# A nanobody against a CobW C-terminal domain protein

Our target was a CobW C-terminal domain-containing protein from Paracoccus methylarcula, and the sequence may cover just one of its domains.

Target: MPVPARGHVPTPAPHGQFASLLLTPDGLVDAEGLAQALAGDPDITRAKGFVPTRTGLALLHVVGHRNSVEAATGDHPVGVVCIGLKGRLDPARLNRAMSDAEAAVRPVS

Our binder was a 114-residue nanobody.

Starting design: QVQLVESGGGLVQAEGSLRLSCLVSGDTSGGIYMGWYRQAPGKQREFVARIDNIGQIKYADSVRGRFTISKDNSKKTLYLQMGSLQPEDTAVYYCRLIRNEIYWGQGTQVTVSS

Structure prediction before any mutation:
């Protein structure tokens, strides 16, 4: 009985290499919106960092599809480090996610 | 109540230098960003330079290499050293602080004559 032919050629798995990208805001950020956008990005494994918000500095944390935002204590470097597989992080898309989160915080005019 | 007061603006010839100061008064605890913005007549206010609470600095591309931001925490003063000034640098320069809100100074006029 012949062995069935396989229609799949296995794709070589990447050798577990991760890269990081730092996103830095210029102003106040909708941290919850940003956390949700990053958690929904399939190329991001983790993200963590601090952003300014209307209620002060906030800690943003993303692991897989889960996210949290909480008040930060103390002084921290502003910015969000995004981690994903090397070659998968798209700087333009991720910087746009930050810009969108900044635009979502409207000044009262 | 936080207040920001800029000084050091004026008229300067092209290729000249000028140093702006921003005195910060009131409760600045929890401050996140300090920076400089400028607005030329008929244009939108634009970013010039910023420094965060641990000293990380960013410049606009148009001023990189010519302008230097710094701060003196003991004097509660932010500085902008401007060199190699050109007529295109003519604007009102504003100091900005981000805490829980965005605070702006009143602005100081810089005029660069050709």
């Amino acid at each position: 009985m012949p062995v069935p032919a396989r229609g799949h050629v296995p794709t070589p798995a990447p050798h577990g290499q991760f890269a990081s990208l730092l996103l830095t805001p210029d102003g106040l950020v909708d941290a919850e919106g940003l956390a949700q956008a990053l958690a929904g990005d399939p190329d991001i494994t983790r993200a963590k960092g601090f952003v300014p918000t209307r209620t002060g500095l906030a800690l943003l944390h993303v692991v897989g599809h889960r996210n949290s935002v909480e008040a930060a204590t103390g002084d921290h470097p502003v910015g969000v480090v995004c981690i994903g597989l090397k070659g998968r992080l798209d700087p333009a898309r991720l910087n746009r996610a930050m810009s969108d989160a900044e635009a979502a915080v409207r000044p009262v005019s | 109540q936080v207040q920001l007061v800029e000084s050091g603006g004026g008229l300067v010839q092209a290729e000249g230098s000028l140093r702006l100061s921003c005195l910060v008064s009131g409760d600045t605890s929890g401050g996140i960003y300090m920076g400089w913005y400028r607005q030329a007549p008929g244009k939108q206010r634009e970013f010039v330079a910023r420094i965060d609470n641990i000293g990380q600095i960013k410049y606009a591309d148009s001023v990189r290499g010519r302008f230097t931001i710094s701060k003196d925490n003991s004097k509660k003063t932010l500085y902008l050293q401007m060199g190699s000034l050109q007529p295109e640098d003519t604007a009102v320069y504003y100091c900005r602080l981000i805490r829980n809100e965005i605070y702006w100074g009143q602005g100081t006029q810089v005029t660069v004559s050709s």

Numbering runs sequentially along each chain, without an antibody scheme. The target's site was mostly loops, including Thr24 to Leu28 and Asp75 to Val78, alongside the strand residues Pro52 and Leu57. Every structure here was computed, and every binding outcome was judged from those predicted interfaces, not measured.

A script chose the changes, building each mutant on the best design so far, which we'll call the incumbent.

## The three CDRs on the target's surface

We began in the binder's CDR3. The model suggested that changing Ile102 to Arg left affinity far lower than before. The isoleucine had rested against the target's Leu28, and the mutant had no reliable docked pose. A charged group was probably a poor partner for that greasy side chain.

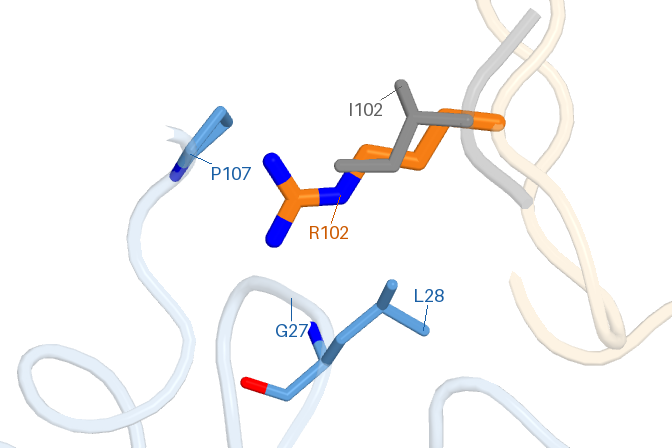
Ile102 to Arg near the target's Gly27, Leu28 and Pro107, with the old side chain gray, the new one orange and target residues blue. Each close-up shows one of several predicted models, with close polar atoms joined by dashes; only those that persist from model to model count as bonds in the text.

Changing Tyr33 to Trp in CDR1 and Ile54 to Arg in CDR2 was a large predicted loss for binding. The tyrosine had hydrogen-bonded to the backbone of target Pro25 and touched Asp26 and Val78, while the isoleucine had lain against the target's His76 and Pro77. The model could not place this mutant confidently, and either the added bulk or the added charge could have been responsible.

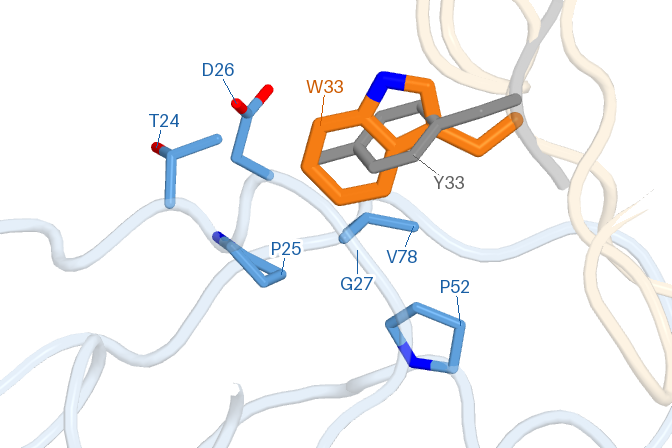
Tyr33 to Trp near the target's Pro25, Asp26, Pro52 and Val78.

Compared with the incumbent, the binder carrying Ile32 to Leu and Ile54 to Asn showed a loss of predicted affinity. In CDR1, Ile32 had nestled against the target's Pro52, Gly56 and Leu57. Leucine altered the shape offered to that patch, and asparagine offered the target's His76 and Pro77 a polar amide. With no dependable pose, we could not separate the two effects.

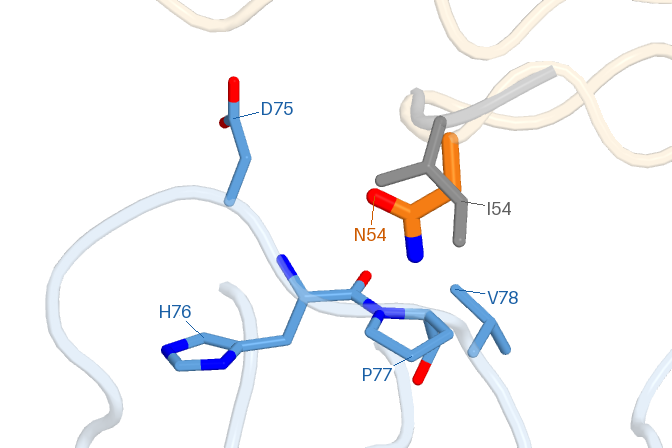
Ile54 to Asn by target residues Asp75 to Val78, with the mutant laid onto the earlier design's pose.

The predicted outcome for Lys58 to Leu, in CDR2, was a gain, and this mutant became the incumbent. The lysine had only grazed the target's Asp26, and the leucine made no lasting contact. Elsewhere, the binder's Arg96 gained a salt bridge to Asp26. Removing a nearby positive charge may have left that aspartate freer to pair with the arginine.

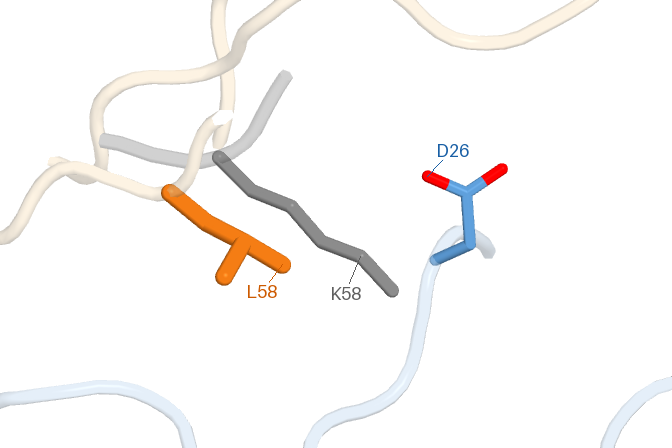
Lys58 to Leu near the target's Asp26.

The Ile32 to Lys mutant came out with a loss in computed affinity. The lysine kept none of isoleucine's contacts with the target's Pro52, Gly56 and Leu57, and the binder's neighboring Tyr33 lost its packing against target Asp26. That nonpolar patch seemed to offer a charged side chain little.

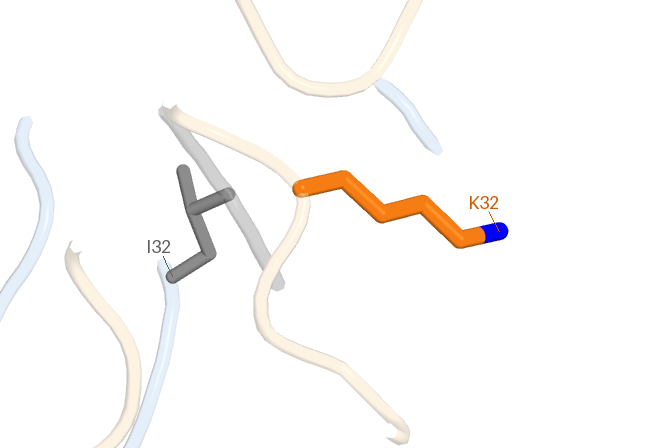
Ile32 to Lys, with the old binder laid onto the new pose and no target residue close enough to draw.

The model suggested that Ile32 to Gly together with Arg96 to Glu left affinity far lower, and it found no convincing pose. Glycine removed the side chain that had covered the target's Pro52 patch. In CDR3, Arg96 had held target Asp26 through a salt bridge, packing and a backbone hydrogen bond, so glutamate would have put acid against acid. Either change could explain the result.

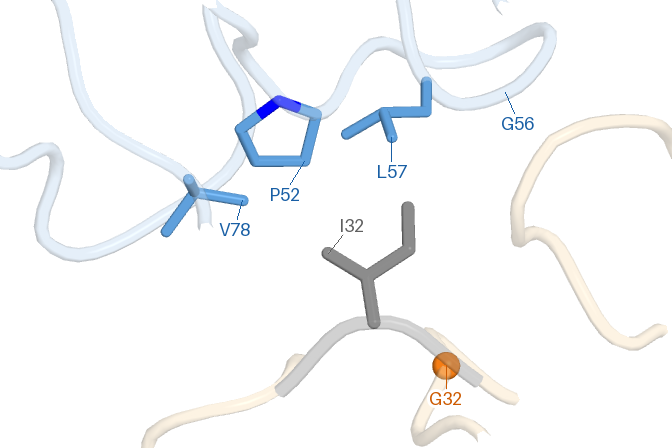
Ile32 to Gly near the target's Pro52, Gly56, Leu57 and Val78.

## Around the target's Val78 and Pro25

Changing Asp52 to Ile in CDR2 was a large predicted loss for binding. The aspartate had hydrogen-bonded to the backbone of target Val78, and the mutant could not be docked with confidence. Isoleucine's side chain cannot form that bond, so this position probably needed a polar partner for the backbone, despite the valine's hydrophobic character.

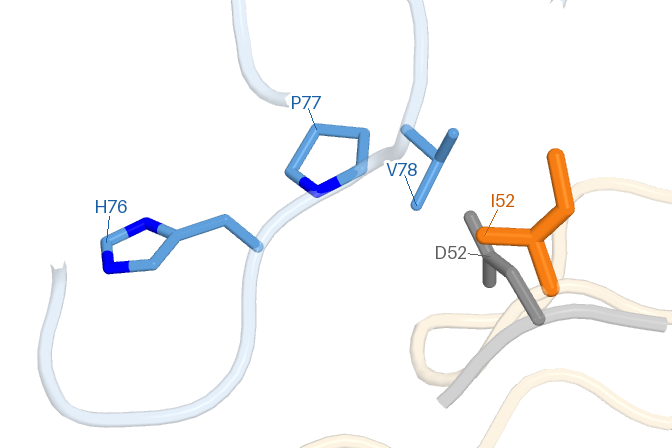
Asp52 to Ile beside the target's His76, Pro77 and Val78.

Against the incumbent, the binder carrying Tyr33 to Trp and Arg99 to Gln showed lower modelled affinity. Tryptophan reached the target's Pro52 but gave up the hydrogen bond to Pro25. In CDR3, glutamine brushed the target's Leu28 and Thr53 just as arginine had. Meanwhile, binder Ile32 came away from target Gly56 and Leu57, and binder Asn53 from target Asp75. The larger ring may have displaced its neighbors, though it was not tested alone.

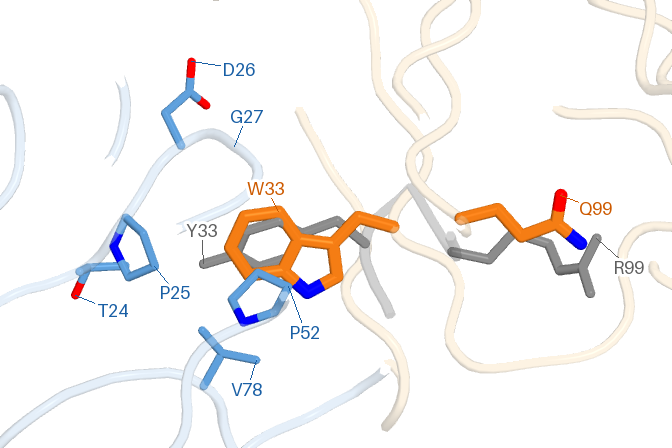
The mutant with Tyr33 to Trp and Arg99 to Gln, shown near the target's Pro25, Asp26, Pro52 and Val78.

For Tyr33 to Ser, the computed outcome was a large loss, with no trustworthy pose. Serine kept a hydroxyl, but on a side chain probably too short to fill the space between the target's Pro25, Asp26 and Val78, where tyrosine had packed.

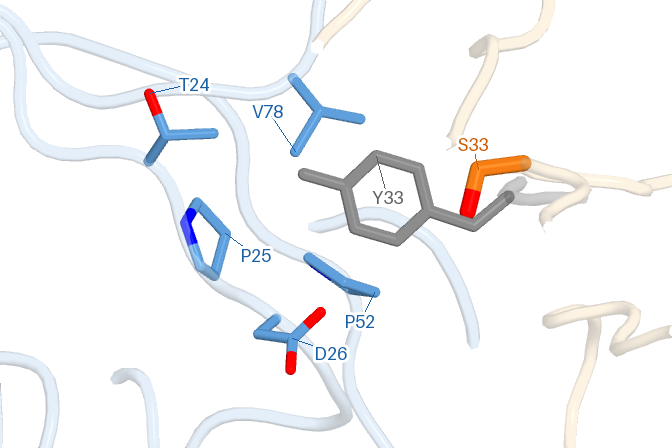
Tyr33 to Ser near the target's Pro25, Asp26 and Val78.

The mutant with Ile32 to Thr and Tyr33 to Ala showed a large drop in predicted affinity and no settled pose. Both CDR1 side chains shrank at once. That plausibly left too little nonpolar surface against the target's Pro52, Leu57 and Val78.

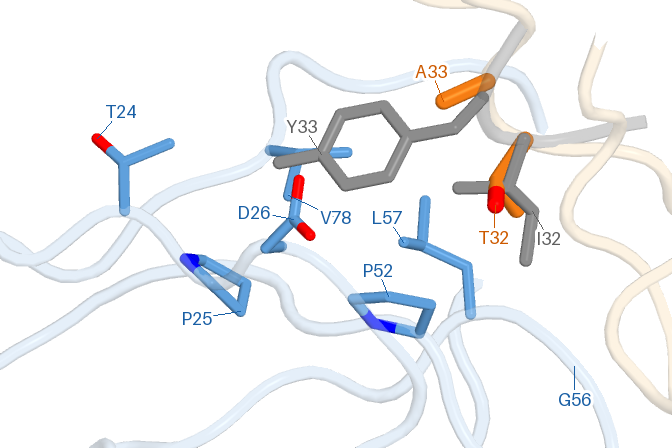
Ile32 to Thr and Tyr33 to Ala near the target's Pro25, Pro52, Leu57 and Val78, with the mutant laid onto the earlier design's pose.

The model suggested that Ile32 to Thr with Arg96 to Lys left affinity lower than before. Of isoleucine's three target partners, threonine kept only Leu57. Lysine retained the hydrogen bond to the backbone of target Asp26 but lost the salt bridge and packing, so a positive charge alone did not reproduce arginine's contacts. Binder Tyr33 also slipped off Asp26, and a new contact between binder Ile98 and target Pro52 apparently did not compensate.

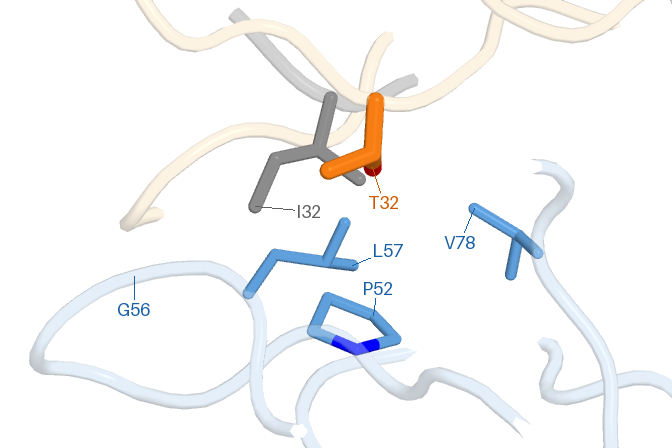
Ile32 to Thr near the target's Pro52, Gly56, Leu57 and Val78.

Changing Asp52 to Glu and Asn53 to Val in CDR2 was roughly binding-neutral in the prediction, and the incumbent stayed. Glutamate kept the hydrogen bond to the backbone of target Val78 and added packing against that residue. Valine only skimmed the target's Asp75, where asparagine had packed. A gain and a loss may have cancelled.

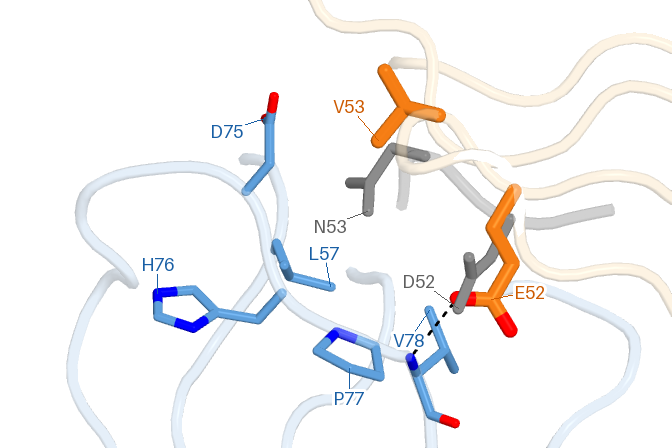
Asp52 to Glu and Asn53 to Val near the target's Leu57 and Asp75 to Val78.

Compared with the incumbent, the binder carrying Tyr33 to Leu and Asp52 to Glu showed a large gain in predicted affinity, and both changes were carried forward. Glutamate again bonded to and packed against target Val78, and binder Asn53 gained a hydrogen bond to target Asp75.

Yet leucine lost tyrosine's bond to target Pro25 and only lightly touched Pro52 and Val78, while binder Arg50 lost its salt bridge to target Asp26. The contacts did not fully explain so large a gain. Perhaps a medium-sized side chain at position 33 let CDR2 settle more closely.

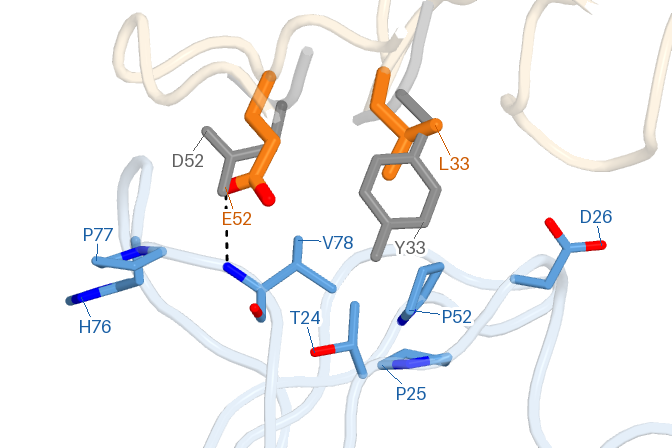
Tyr33 to Leu and Asp52 to Glu near the target's Pro25, Asp26, Pro52 and Val78.

The predicted outcome for Leu33 to Trp with Glu101 to Phe was a large loss, and the pose became uncertain. Tryptophan may have crowded the space by the target's Pro52 and Val78. But CDR3's Glu101 had been lying against target Val108, and replacing it with a rigid ring could also have mattered.

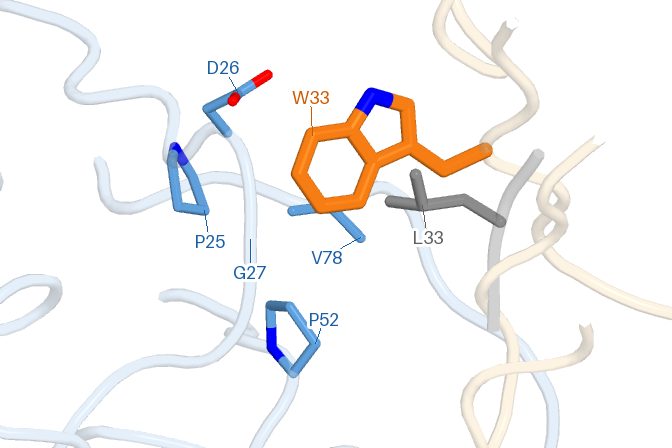
Leu33 to Trp near the target's Pro25, Asp26, Pro52 and Val78.

## The Asp75 loop and the neighboring Pro52 patch

The mutant with Asn53 to Thr and Leu58 to Phe showed a large loss in computed affinity, although binder Leu33 now packed against target Val78. Threonine still touched the target's Asp75 but lacked asparagine's hydrogen bond. Phenylalanine, like leucine, made no persistent target contact. The missing bond was the visible suspect, but we could not exclude an indirect effect from position 58.

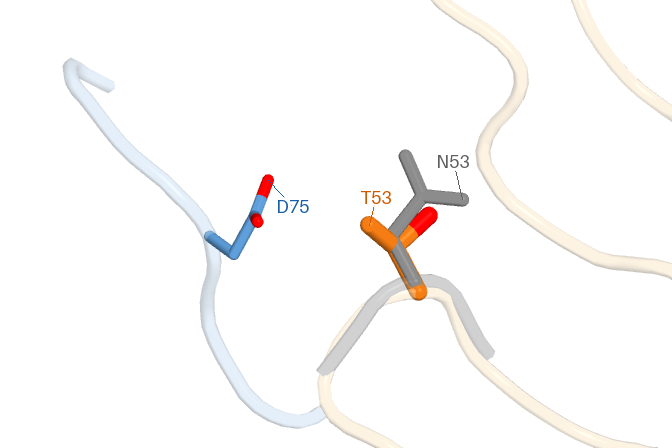
Asn53 to Thr beside the target's Asp75.

The model suggested that returning Glu52 to Asp left affinity lower than before. Aspartate kept the hydrogen bond to the backbone of target Val78 but lost the packing, and new Val78 contacts from the binder's Leu33 and Gln56 did not make up the difference. This single change showed that glutamate contributed when Leu33 was present, probably through its extra methylene.

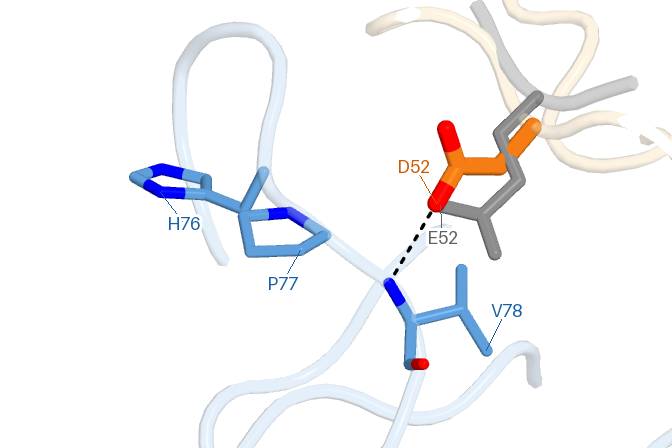
Glu52 to Asp beside the target's His76, Pro77 and Val78.

Changing Ile32 to Gln was a predicted loss for binding. In this incumbent, isoleucine lay against the target's Pro52 and Gly56, whereas glutamine touched only Leu57. A flexible, polar side chain again seemed a poor cover for the patch.

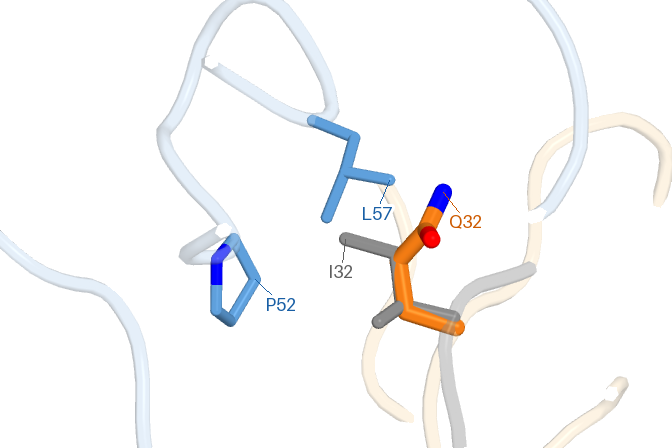
Ile32 to Gln near the target's Pro52 and Leu57, with the old binder laid onto the new pose.

Relative to the incumbent, the binder carrying Gly31 to Ala and Ile54 to Tyr showed a gain in predicted affinity, and both changes were kept. Tyrosine preserved the contacts with the target's His76 and Pro77 and extended to Asp75. Binder Gln56 gained a hydrogen bond to the backbone of target Val78, while binder Asn53 lost its packing on Asp75 but kept its bond.

The broad ring plausibly suited this loop. Neither residue at position 31 made steady contact, but alanine might have stiffened CDR1, so the credit could not be assigned.

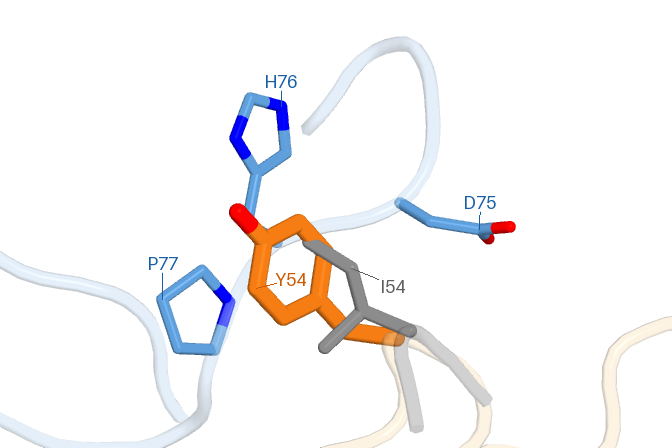
Ile54 to Tyr beside the target's Asp75, His76 and Pro77.

## What this target wants

That mutant was the best overall, with a confidently modelled interface and far better predicted binding than the start. It carried Gly31 to Ala, Tyr33 to Leu, Asp52 to Glu, Ile54 to Tyr and Lys58 to Leu.

Final design: QVQLVESGGGLVQAEGSLRLSCLVSGDTSGAILMGWYRQAPGKQREFVARIENYGQILYADSVRGRFTISKDNSKKTLYLQMGSLQPEDTAVYYCRLIRNEIYWGQGTQVTVSS

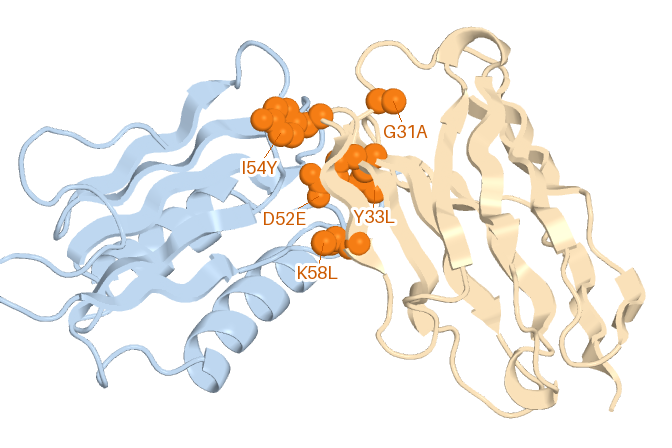
The whole final complex, with the target pale blue, the binder pale orange and side chains that differ from the start as orange spheres.

The predictions favored a polar grip on two target loops. On one, the binder's Arg96 paired with Asp26, supported by hydrogen bonds from framework Tyr37 to Asp26 and from Arg50 to the Pro25 backbone. On the other, the binder's Glu52 and Gln56 bonded to the Val78 backbone and Asn53 to Asp75, with Tyr54 spread across Asp75 to Pro77.

Around that grip, they favored nonpolar side chains on the binder: Ile32 over the target's Pro52, Gly56 and Leu57, Ile98 and Ile102 against its Leu28, and leucines at 33 and 58, which made little or no direct contact.

They argued against charged or polar replacements at binder position 32, arginine at 102, serine at 33, and giving up the hydrogen bond at 52. On the weaker evidence of paired changes, they also discouraged tryptophan or alanine at 33, arginine or asparagine at 54, and replacing Asn53 or Arg96.